The target is a DUF4224 domain-containing protein from Pseudomonas.

Target sequence: MEAEILSDDELADLTGYKHRAHQRKWLKDRNWVFIESRGGRPLVGRMFARMKLGMVSPTIADPNPPPTRPAWTPDYSRVN

Starting minibinder sequence: SPLEEAMMAASMISLIRWVLNNLSDDDMTDATVKNMERYVDMMERLAPGKAKEFRARIEERKARRAAKKAAQ

All structures, and every gain, loss or retention of binding, were computed rather than measured.

## Variant 1: T32R

Binder T32, in helix 2, hydrogen-bonded to the backbone of target R38. Mutating it to arginine made predicted binding much weaker, and the starting design remained the parent sequence. The variant could not be placed reliably on the target. A long, positive side chain probably fitted poorly where a small one had met the target backbone.

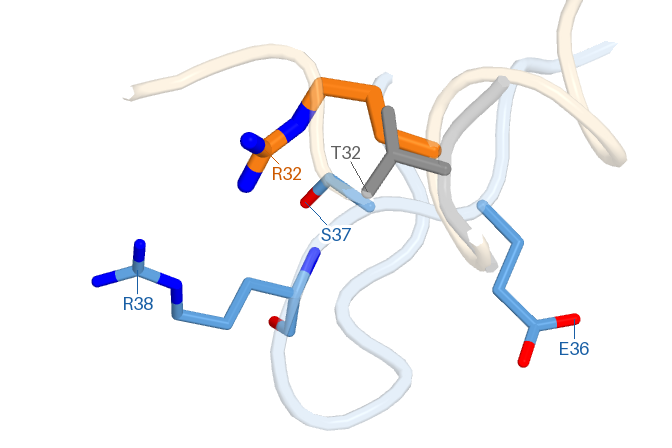
T32R laid onto the earlier pose near target E36, S37 and R38, with the old side chain gray, the new one orange and target residues blue. These views use one predicted model apiece and draw its polar contacts as dashes; the text counts only contacts that most of the models share.

## Variant 2: A31K

The neighbouring binder residue, A31, had no lasting target contact and was changed to lysine. The modelled interface improved, and this became the parent sequence. The pose shifted, and K31 formed a salt bridge with target E36. Lysine's length and charge likely let it engage an acidic residue beyond alanine's reach.

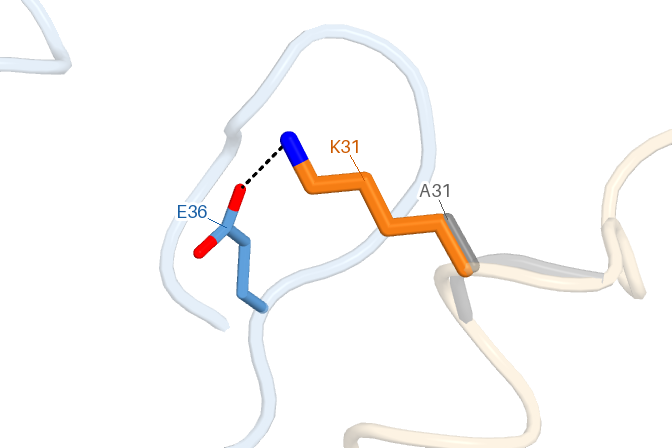
A31K beside target E36, with the old binder laid onto the new pose.

## Variant 3: A6M

Methionine replaced binder A6, a helix 1 residue with no steady target partner. Predicted binding was weaker, so the mutation was dropped. M6 found no partner either, while binder L15 lost its packing against target G45, suggesting an indirect effect on how the helix sat.

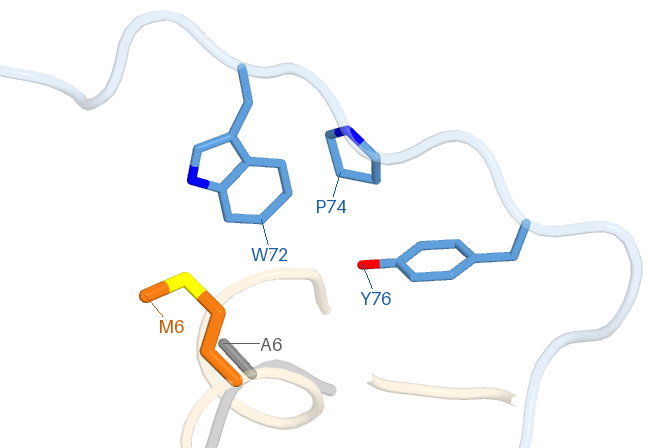
A6M with target W72, P74 and Y76.

## Variant 4: L15F and D27Y

Both mutations put aromatic rings at the interface. Binder L15, in helix 1, had nestled against target I35, L43 and G45, and loop residue D27 had formed a salt bridge with target R38. The modelled interface deteriorated sharply, and neither was kept. No dependable pose emerged. Phenylalanine may have crowded a hydrophobic site, and tyrosine removed a complementary charge, but their effects could not be separated.

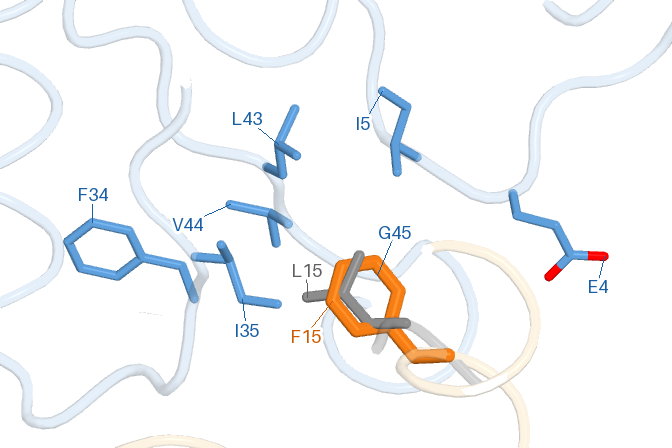
L15F among target residues including F34, I35, L43 and G45.

## Variant 5: R17L

Binder R17, in helix 1, made no consistent contact with the target. Leucine there gave weaker predicted binding, and arginine stayed. L17 also lacked a partner, and binder M7 came away from target V56. Trading a charged residue for a greasy one may have unsettled the helix, though the contacts did not establish this.

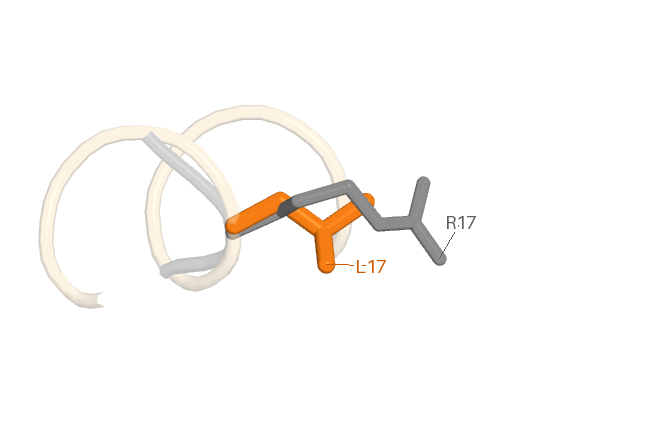
R17L, with the old binder laid onto the new pose and no target residue close enough to draw.

## Variant 6: L46V

This mutation shortened binder L46, a helix 2 residue without a stable target contact. Predicted binding became much stronger, and the variant took over as the parent sequence. V46 stayed out of contact, but the pose moved. Binder M8, S11 and L15 all gained packing against target V33, while binder M7, M8 and S11 left target V56, M51 and M47, respectively. The smaller residue may have let the binder's helices settle differently against the target.

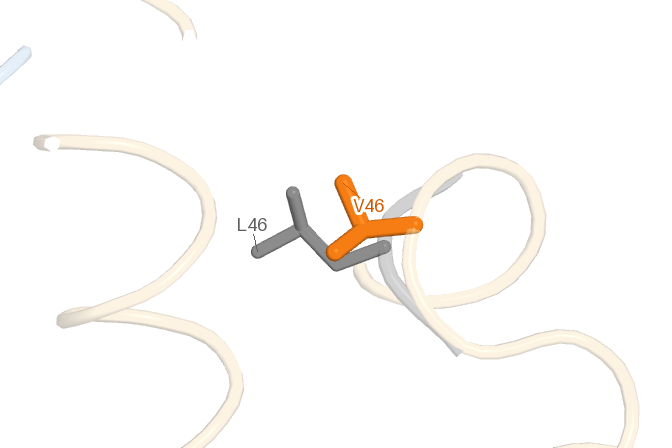
L46V, with the old binder laid onto the new pose and no target residue within drawing range.

## Variant 7: T29K and T32N

Lysine replaced binder T29, a loop residue resting on target R38, and asparagine replaced T32, which now touched target I35 and hydrogen-bonded to the backbone of target E36. The pair was discarded after a large deterioration in the modelled interface.

N32 kept those contacts and also packed against target E36, but K29 had no steady partner, and binder D27 lost its backbone hydrogen bond to target R38. In the shifted pose, binder M8 and S11 traded target V33 for M51 and M47, and binder K31 regained a salt bridge to target E36. Repulsion between K29 and target R38 may have loosened the loop, although neither mutation was tested alone.

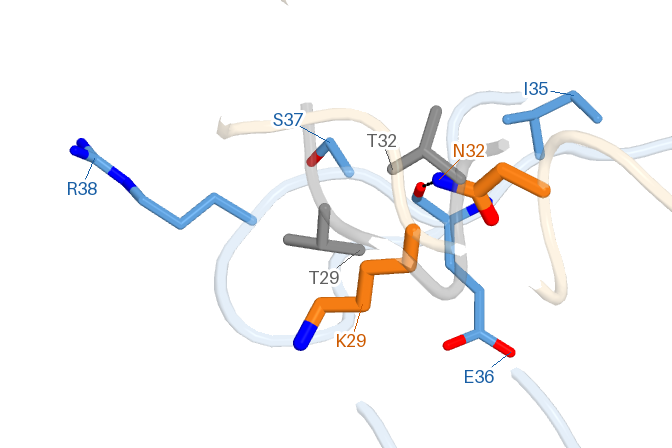
T32N and T29K with target I35, E36, S37 and R38.

## Variant 8: K31R and T32W

Binder K31, which lay against target E36, became arginine, while T32, which met target I35 and the E36 backbone, became tryptophan. Predicted binding was far weaker, leaving the parent sequence unchanged. The variant had no trustworthy pose. Together with T32R, this suggested that position 32 had little room for bulk, though this variant could not exclude an effect of R31.

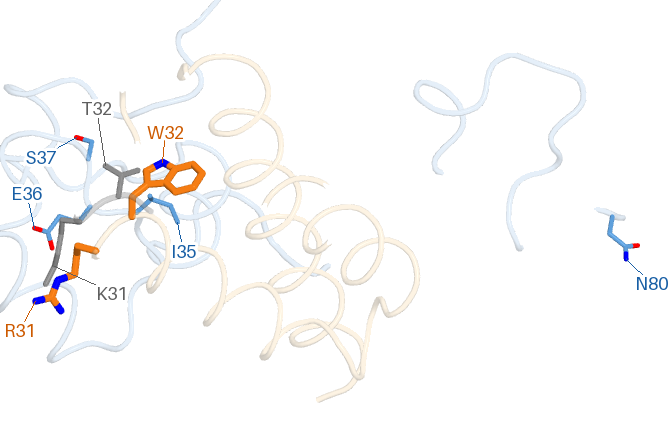
T32W and K31R with target I35, E36, S37 and N80.

## Variant 9: Y39I

Binder Y39, in helix 2, covered target V33, F34 and I35 and hydrogen-bonded to the F34 backbone. With isoleucine, predicted binding was about the same, and tyrosine was retained. I39 touched only target V33 and I35. The pose shifted, taking binder M8, S11 and L15 off target V33 and bringing M8 and S11 to target M51 and M47. Hydrophobic coverage at position 39 apparently mattered more than the hydrogen bond.

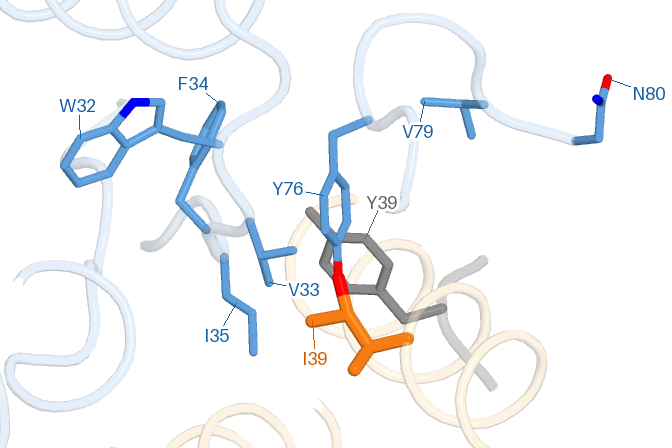
Y39I among target residues including V33, F34 and I35.

## Variant 10: I16V

Binder I16, in helix 1, only grazed target I35 and was trimmed to valine. The modelled interface was essentially unchanged, and the mutation was not adopted. V16 brushed the same residue, so the missing methyl group probably contributed little.

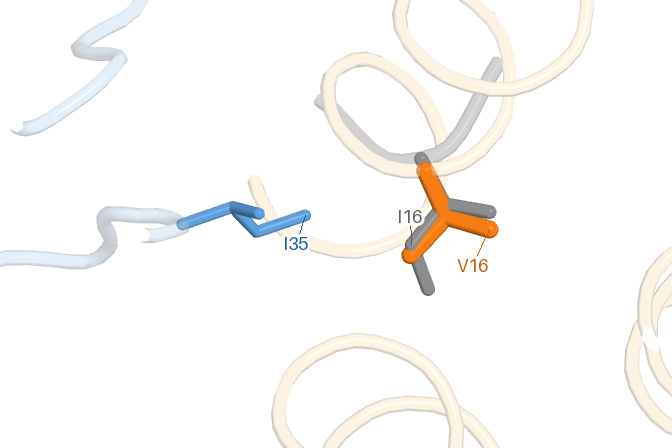
I16V beside target I35.

## Variant 11: E5Y

Tyrosine replaced binder E5, early in helix 1 and without a regular target contact. The modelled interface deteriorated, so glutamate stayed. Y5 gained no contact, but the pose moved: binder M8, S11 and L15 left target V33, M8 and S11 reached target M51 and M47, and binder S14 hydrogen-bonded to target E4. Y39I had tolerated similar repacking, so these contacts did not fully explain the result.

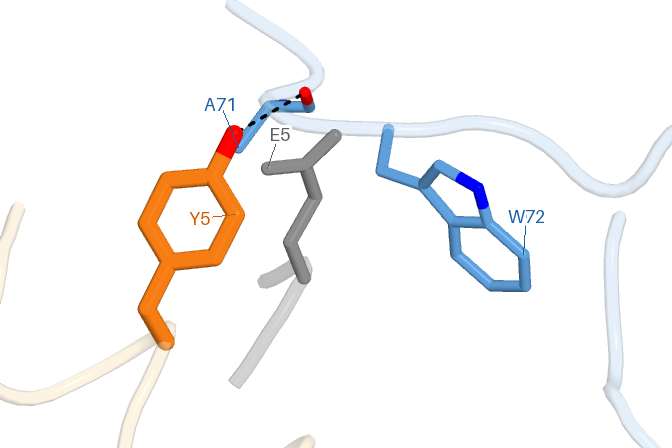
E5Y near target A71 and W72, with the old binder laid onto the new pose.

## Variant 12: S11A and N35D

Binder S11, in helix 1, sat against target V33 and F48 and became alanine. Binder N35, in helix 2, touched target I35, hydrogen-bonded to the E36 backbone and became aspartate. Predicted binding was stronger, and both entered the parent sequence.

Both positions kept their contacts, and binder K31 recovered its salt bridge with target E36, although D35 placed a like charge near that glutamate. Alanine may have suited the hydrophobic patch better, or aspartate may have helped orient K31. Neither could be credited alone.

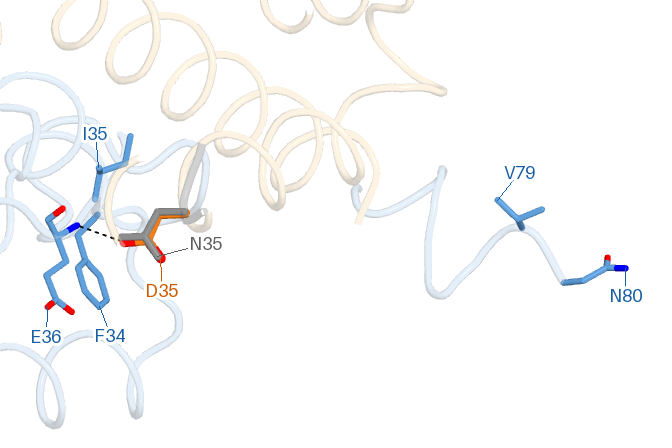
N35D among target residues including F34, I35 and E36.

## Variant 13: P2S

Binder P2, at the start of helix 1, had no persistent target contact. Serine left predicted binding roughly level and was not carried forward. S2 likewise had no partner, and binder T32 lost its packing against target I35, apparently at little cost.

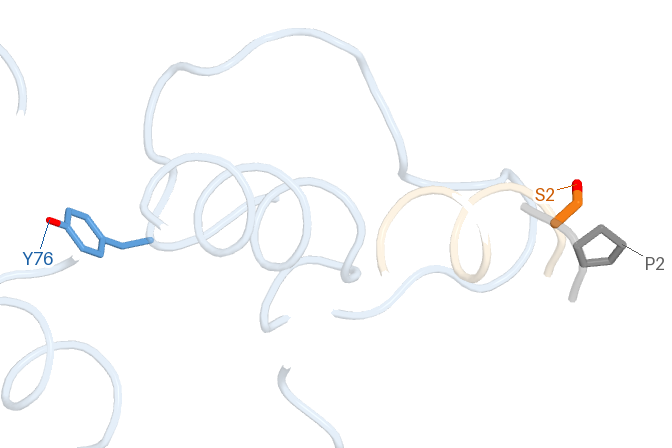
P2S with target Y76.

## Variant 14: P2A

The same unengaged binder proline was mutated to alanine. The modelled interface held about steady, and the parent sequence stood. A2 formed no lasting contact, suggesting that the tip of this helix had little influence on the interface.

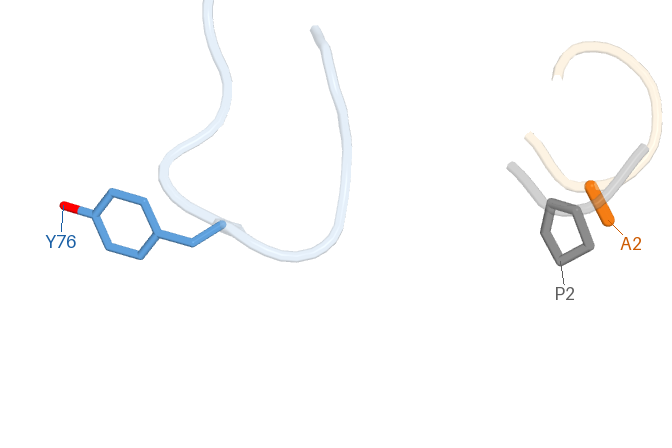
P2A with target Y76.

## Variant 15: L23Q

Glutamine replaced binder L23, a loop residue leaning on target L43. Predicted binding hardly changed, and leucine was kept. Q23 only skimmed target S37 and L43. Binder T29 and T32 lost their packing against target R38 and I35, respectively, and binder K31 lost its salt bridge. These contacts therefore seemed dispensable here.

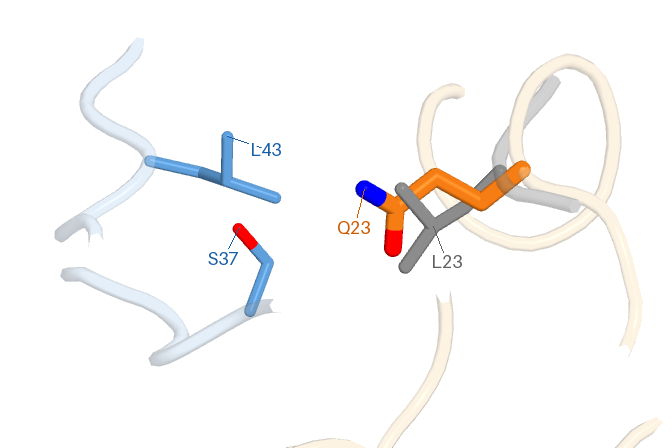
L23Q near target S37 and L43, with the old binder laid onto the new pose.

## Variant 16: K31R

Binder K31, which packed against target E36 and formed a salt bridge with it, was changed to arginine. Predicted binding was comparable, so lysine remained. R31 kept the packing without the salt bridge, suggesting that reaching E36 mattered more than a fixed ion pair. This also pointed to T32W as the likelier problem in variant 8, although the parent sequence had since changed.

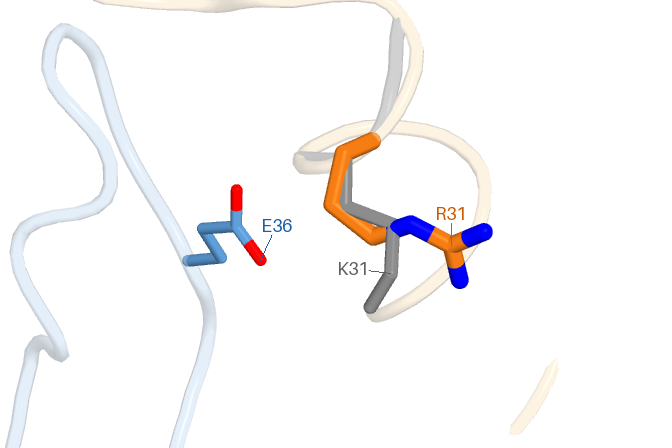
K31R beside target E36.

## The resulting design

The best design was variant 12, carrying S11A, A31K, N35D and L46V. Its interface was modelled with confidence, and its predicted binding was much stronger than that of the starting design.

Final sequence: SPLEEAMMAAAMISLIRWVLNNLSDDDMTDKTVKDMERYVDMMERVAPGKAKEFRARIEERKARRAAKKAAQ

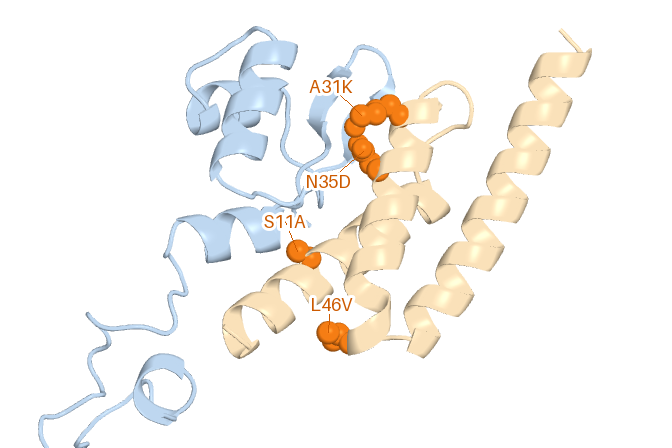
The final complex, with the target pale blue, the binder pale orange and side chains that differ from the start as orange spheres.

The predictions favored a hydrophobic face on helix 1. Binder M7, M8, A11, M12, L15 and V19 covered a surface including target V33, I35, L43, F48 and M51, while binder W18 met target E4 and I5. Binder D27, T32, D35 and Y39 hydrogen-bonded to the target backbone at R38, E36 and F34.

On helix 2, the models preferred a long, positive side chain at position 31, a compact threonine at 32 and, away from the interface, valine over leucine at 46. Either tyrosine or isoleucine served at 39, and A11 and D35 were favored as a pair. The predictions argued against bulk at binder position 32, the combinations L15F with D27Y and T29K with T32N, and large hydrophobic replacements at positions 5, 6 and 17, where they found no steady partner on the target.